Mutating a minibinder against a Trichomonas vaginalis protein

The target was the DUF3447 domain-containing protein of Trichomonas vaginalis.

Target sequence: MSECLKIQEPDYDCMEYAIISHNIDFVTFLMNVYNIEIDLFYCGWFNNLESFLVYFDQTNDINKCFVDSAMFDTPSLLEYFLSHGANINEKDNNGRTALHIAVKIII

Starting binder: MKSWEELGERVIEFYAEVKEQETAEEIKESYEAKGLSPAFYTVAALKELKRVEEVKEDEEFKELADEVKEVDDEDLESQ

All structures and binding effects were computed rather than measured.

1. The first candidate put glycine in place of binder Ala44, alanine in place of Arg51 and arginine in place of Gln79. On the target, Ala44 had touched Pro75, Arg51 the Asp73 backbone, and Gln79 Ile88, Asn89 and Leu99. The variant was predicted to lose much affinity against the incumbent, the starting design. Glycine may have destabilized helix 3.

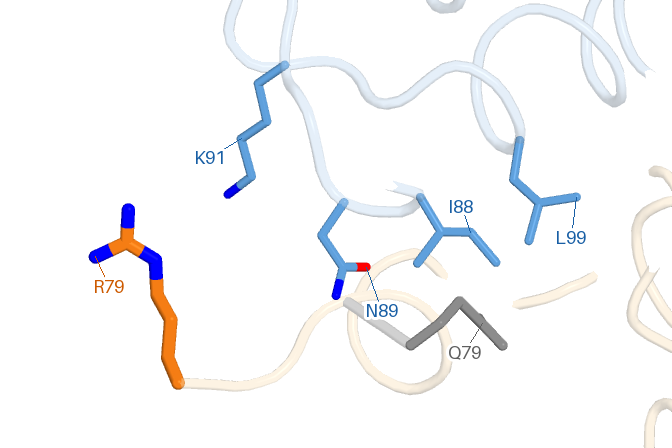
Arginine (orange) in place of Gln79 (gray), overlaid on the incumbent's pose, with target Ile88, Asn89 and Leu99 (blue). These views use one predicted model apiece and draw its polar contacts as dashes; some don't hold up in repeat predictions, and the text doesn't count them.

2. Arginine went in place of Leu46, methionine in place of Val71 and glutamine in place of Glu77, none previously in firm target contact. The predicted effect was strongly detrimental, which the contacts did not explain.

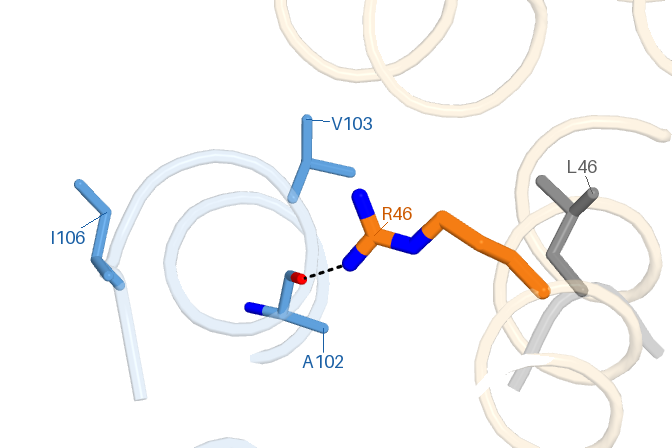
Arginine in place of Leu46, with target Ala102, Val103 and Ile106.

3. Consider tryptophan in place of Lys69 and serine in place of binder Asp73, residues that had contacted target Ile107 and His100, respectively. Computed affinity was greatly lowered, perhaps because neither replacement preserved that packing.

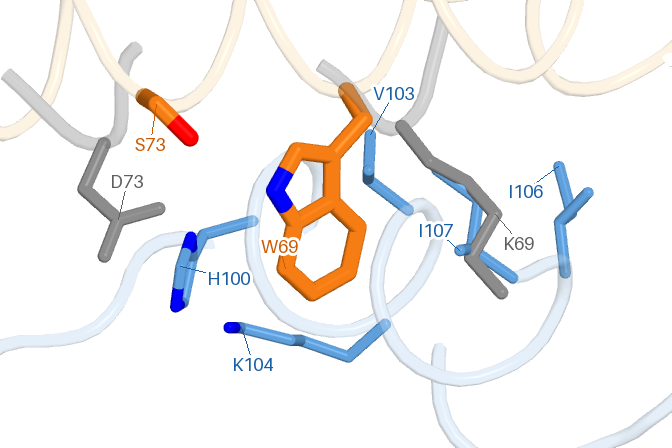
Tryptophan and serine in place of Lys69 and Asp73, with target His100 and Ile107.

4. Phenylalanine went in place of Trp4, which had rested on target Leu99, and alanine in place of Val71, which had grazed target Lys104. The prediction was very unfavorable. The smaller side chains may have left gaps.

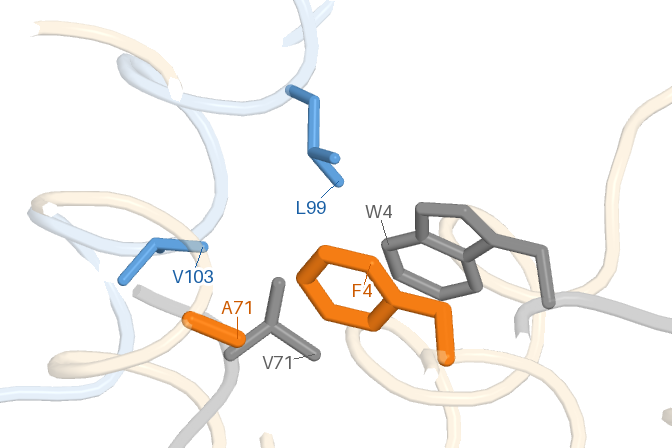
Phenylalanine and alanine in place of Trp4 and Val71, with target Leu99 and Val103.

5. The mutations were isoleucine in place of Ala39, proline in place of Arg51 and methionine in place of the peripheral Glu77. Ala39 had touched target Leu99, and Arg51 had hydrogen-bonded to target Asp73. The modelled hold was far looser. Proline, lacking an amide hydrogen, plausibly disrupted helix 3.

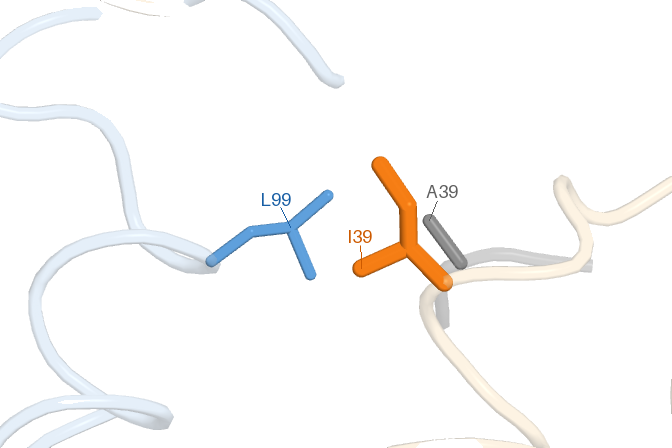
Isoleucine in place of Ala39, with target Leu99.

6. Tyrosine went in place of Lys19, serine in place of Asp58 and glutamate in place of binder Asp73. Only the last had a steady partner, target His100. Predicted affinity came out behind the incumbent's. That contact vanished and the binder shifted, gaining a salt bridge from Lys47 to target Asp73 but losing some packing against target Pro75 and Leu99. The losses apparently outweighed the gains.

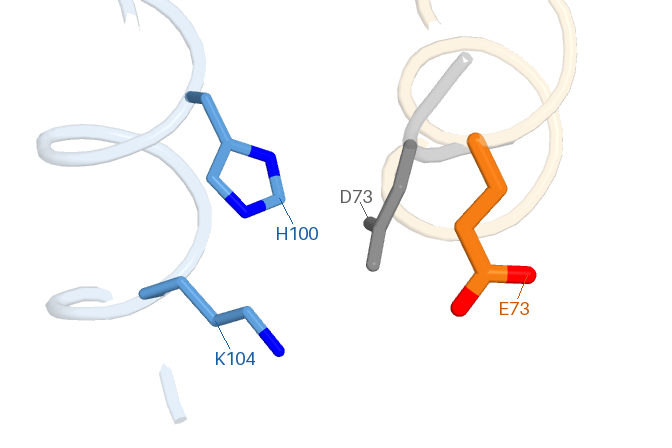
Glutamate in place of binder Asp73, with target His100 and Lys104.

7. This candidate put valine in place of both Ala39 and Phe40, and tyrosine in place of Leu76. All three had touched target Leu99, with Phe40 also reaching target Phe66, Leu82 and Ile88. It was predicted to lose substantial affinity. Valine was probably too short to cover the ring's hydrophobic patch.

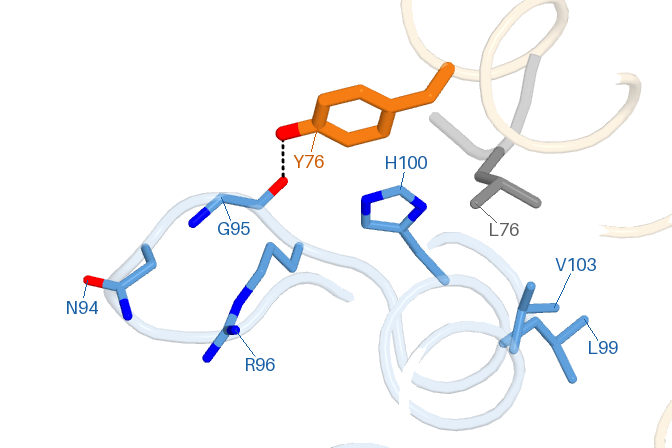
Tyrosine in place of Leu76, with target Leu99, His100 and Val103.

8. Valine went in place of Leu46, which lacked steady target contact, and isoleucine in place of Leu76, a loop residue lying against target Leu99, His100 and Val103. The computed effect was severely detrimental. Although both mutations kept hydrophobicity, branching nearer the backbone may have spoiled the fit.

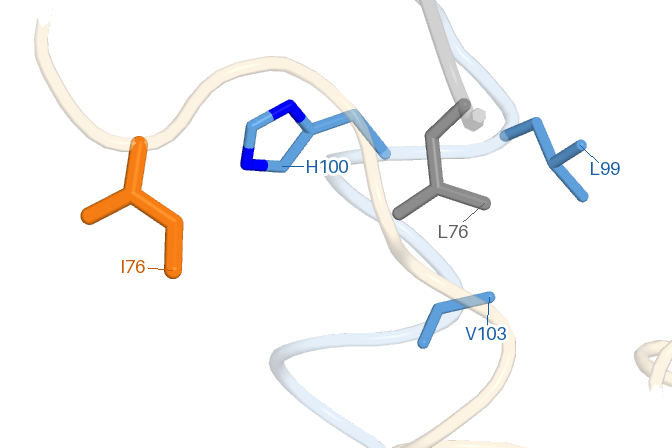
Isoleucine in place of Leu76, overlaid on the incumbent's pose, with target Leu99, His100 and Val103.

9. Consider glutamine in place of Lys34, lysine in place of Val68 and tyrosine in place of Gln79. On the target, the originals had respectively salt-bridged Glu79, touched Val103, and contacted Ile88, Asn89 and Leu99. Predicted affinity was sharply lowered. Removing an ion pair and setting a charge against a nonpolar surface were both plausible costs.

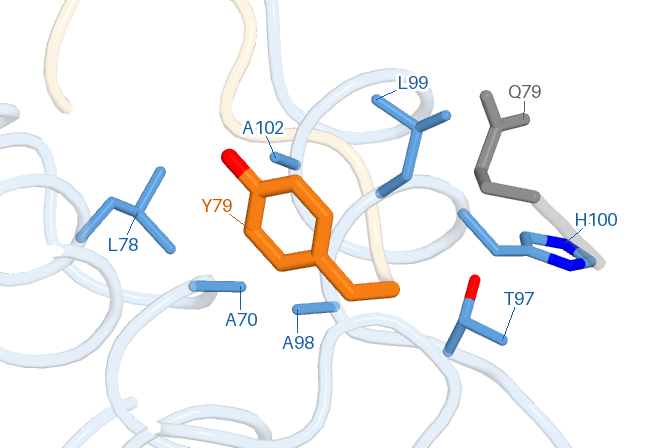
Tyrosine in place of Gln79, overlaid on the incumbent's pose, with target Thr97, Ala98 and Leu99.

10. Tryptophan went in place of Leu36, which had lain against target Glu79, and leucine in place of Lys50, which had brushed target Ile106. The prediction was unfavorable. No reliable binding geometry emerged, leaving the cause uncertain.

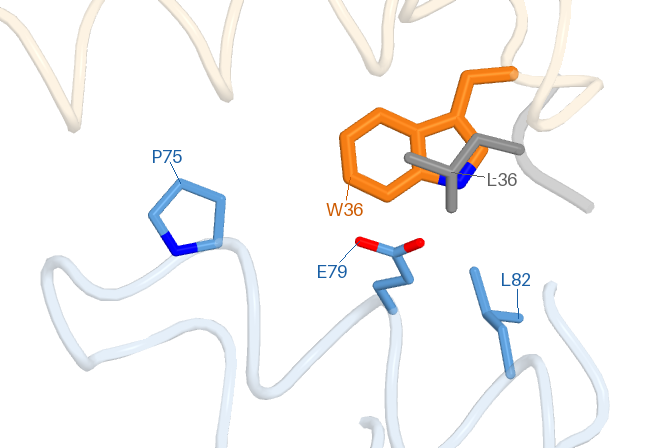
Tryptophan in place of Leu36, with target Pro75, Glu79 and Leu82.

11. The mutations were tryptophan in place of Phe40, on the target's hydrophobic patch, and alanine in place of Val68, against target Val103. The modelled hold was about the same, and the starting design remained the incumbent. Trp40 kept target Phe66, Ile88 and Leu99 but not Leu82. Ala68 scarcely reached target Val103, where new packing from binder Val43 may have compensated.

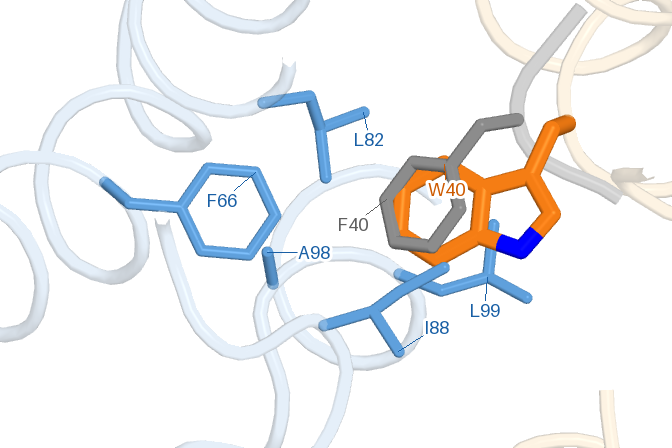
Tryptophan in place of Phe40, with target Phe66, Leu82, Ile88 and Leu99.

12. Phenylalanine went in place of Val43, valine in place of Lys69 and serine in place of binder Asp73. Val43 had skimmed target Leu99, Ala102 and Val103, while the others had touched target Ile107 and His100. Computed affinity came out far behind. The ring may have crowded the interface, although Ser73, shared with candidate 3, was also suspect.

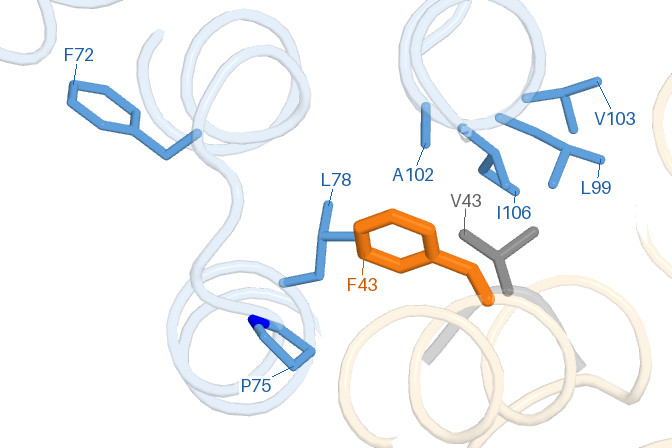
Phenylalanine in place of Val43, overlaid on the incumbent's pose, with target Leu99, Ala102 and Val103.

13. Valine went in place of Ser37, in a loop, and glutamate in place of Asp66, in helix 4. Neither original had steadily contacted the target. The variant was predicted to gain affinity and became the incumbent, carrying both mutations forward. Val37 lightly touched target Ile88, possibly extending the hydrophobic contact, while Glu66 found no steady partner. Neither mutation was tested alone.

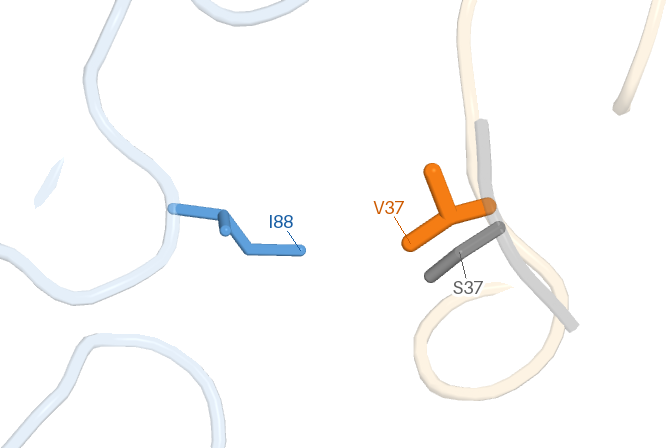
Valine in place of Ser37, with target Ile88.

14. Isoleucine went in place of Leu46 and asparagine in place of Gln79, which in the new incumbent touched target Ile107 and Leu99, respectively. The predicted effect was strongly detrimental. Ile46 kept its contact, whereas Asn79 only grazed target Ile88 and Leu99. Shorter reach at 79, or branching near the helical backbone at 46, may have been responsible.

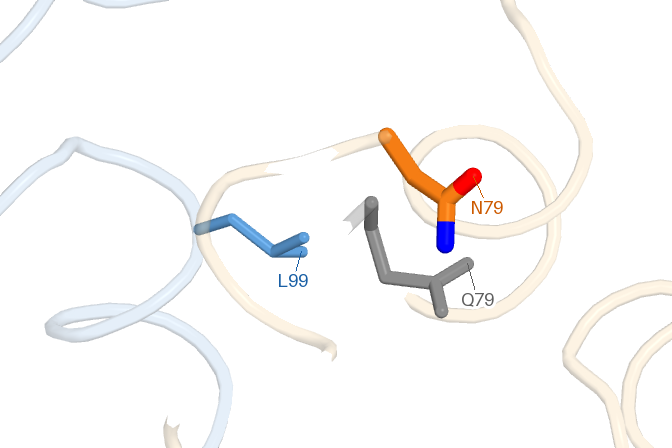
Asparagine in place of Gln79, with target Leu99.

15. Consider tyrosine in place of Phe40, tryptophan in place of Leu46 and arginine in place of Leu76. On the target, the originals had respectively covered the Phe66 patch, Ile107, and Leu99, His100 and Val103. Computed affinity was greatly lowered. A hydroxyl and a charge probably suited these largely nonpolar surfaces poorly.

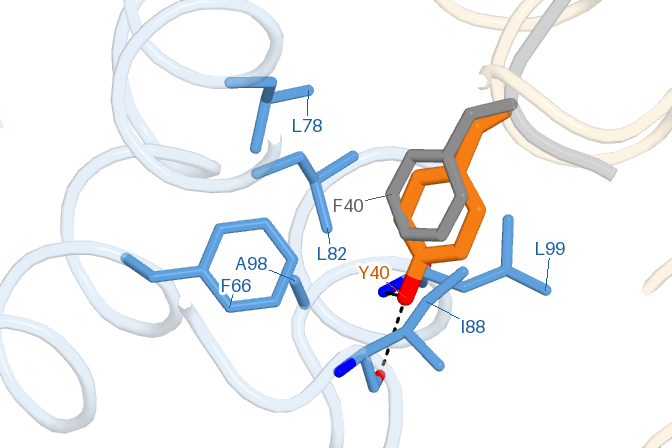
Tyrosine in place of Phe40, with target Phe66, Leu78, Ile88 and Leu99.

16. Methionine went in place of Lys47, arginine in place of Glu48 and alanine in place of Ser78. Lys47 had hydrogen-bonded to the backbone of target Ala70 and Phe72 and touched target Asp73, Pro75 and Leu78. Glu48 had contacted target Pro75, and Ser78 had no steady partner. The prediction was highly favorable, and all three mutations were kept. Met47 lost the hydrogen bonds but retained the packing and added target Ala102 and Ile106. Arg48 kept target Pro75 and salt-bridged target Glu79, Ala78 brushed target Asn89, and binder Lys50 paired with target Asp73. Broader nonpolar contact and better charge matching probably acted together.

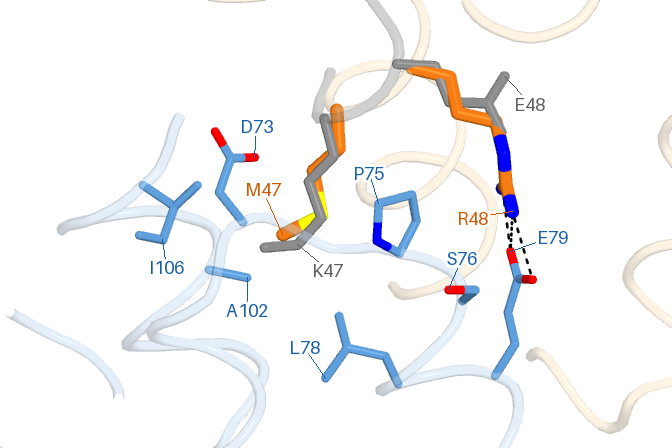
Methionine and arginine in place of Lys47 and Glu48, with target Asp73, Pro75, Glu79, Ala102 and Ile106.

Candidate 16 was the best overall, with predicted binding far better than the start's. It carried Val37, Met47, Arg48, Glu66 and Ala78.

Final binder: MKSWEELGERVIEFYAEVKEQETAEEIKESYEAKGLVPAFYTVAALMRLKRVEEVKEDEEFKELAEEVKEVDDEDLEAQ

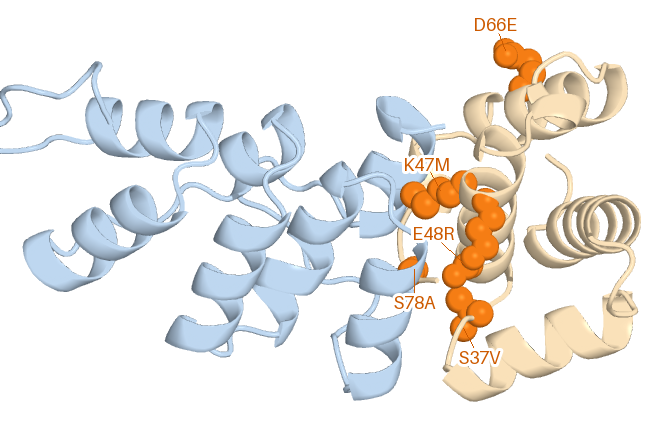
The final complex, with the target pale blue, the binder pale orange and mutated side chains as orange spheres.

The predictions favored a nonpolar center: phenylalanine at binder position 40 against target Phe66, Leu82, Ile88 and Leu99, methionine at 47 between target Pro75 and Ile106, and leucine at 76 over target Leu99 and Val103. Tryptophan appeared tolerable at 40. Binder Trp4, Val37, Leu46 and Gln79 extended the packing. Around it they favored positive charges, with binder Lys34 and Arg48 meeting target Glu79, and binder Lys50 and Arg51 meeting target Asp73.

They disfavored candidates with glycine or proline in helix 3, valine or tyrosine at 40, or replacements for binder Leu46, Asp73, Leu76 or Gln79. Because every candidate combined mutations, these preferences for individual positions remained inferences.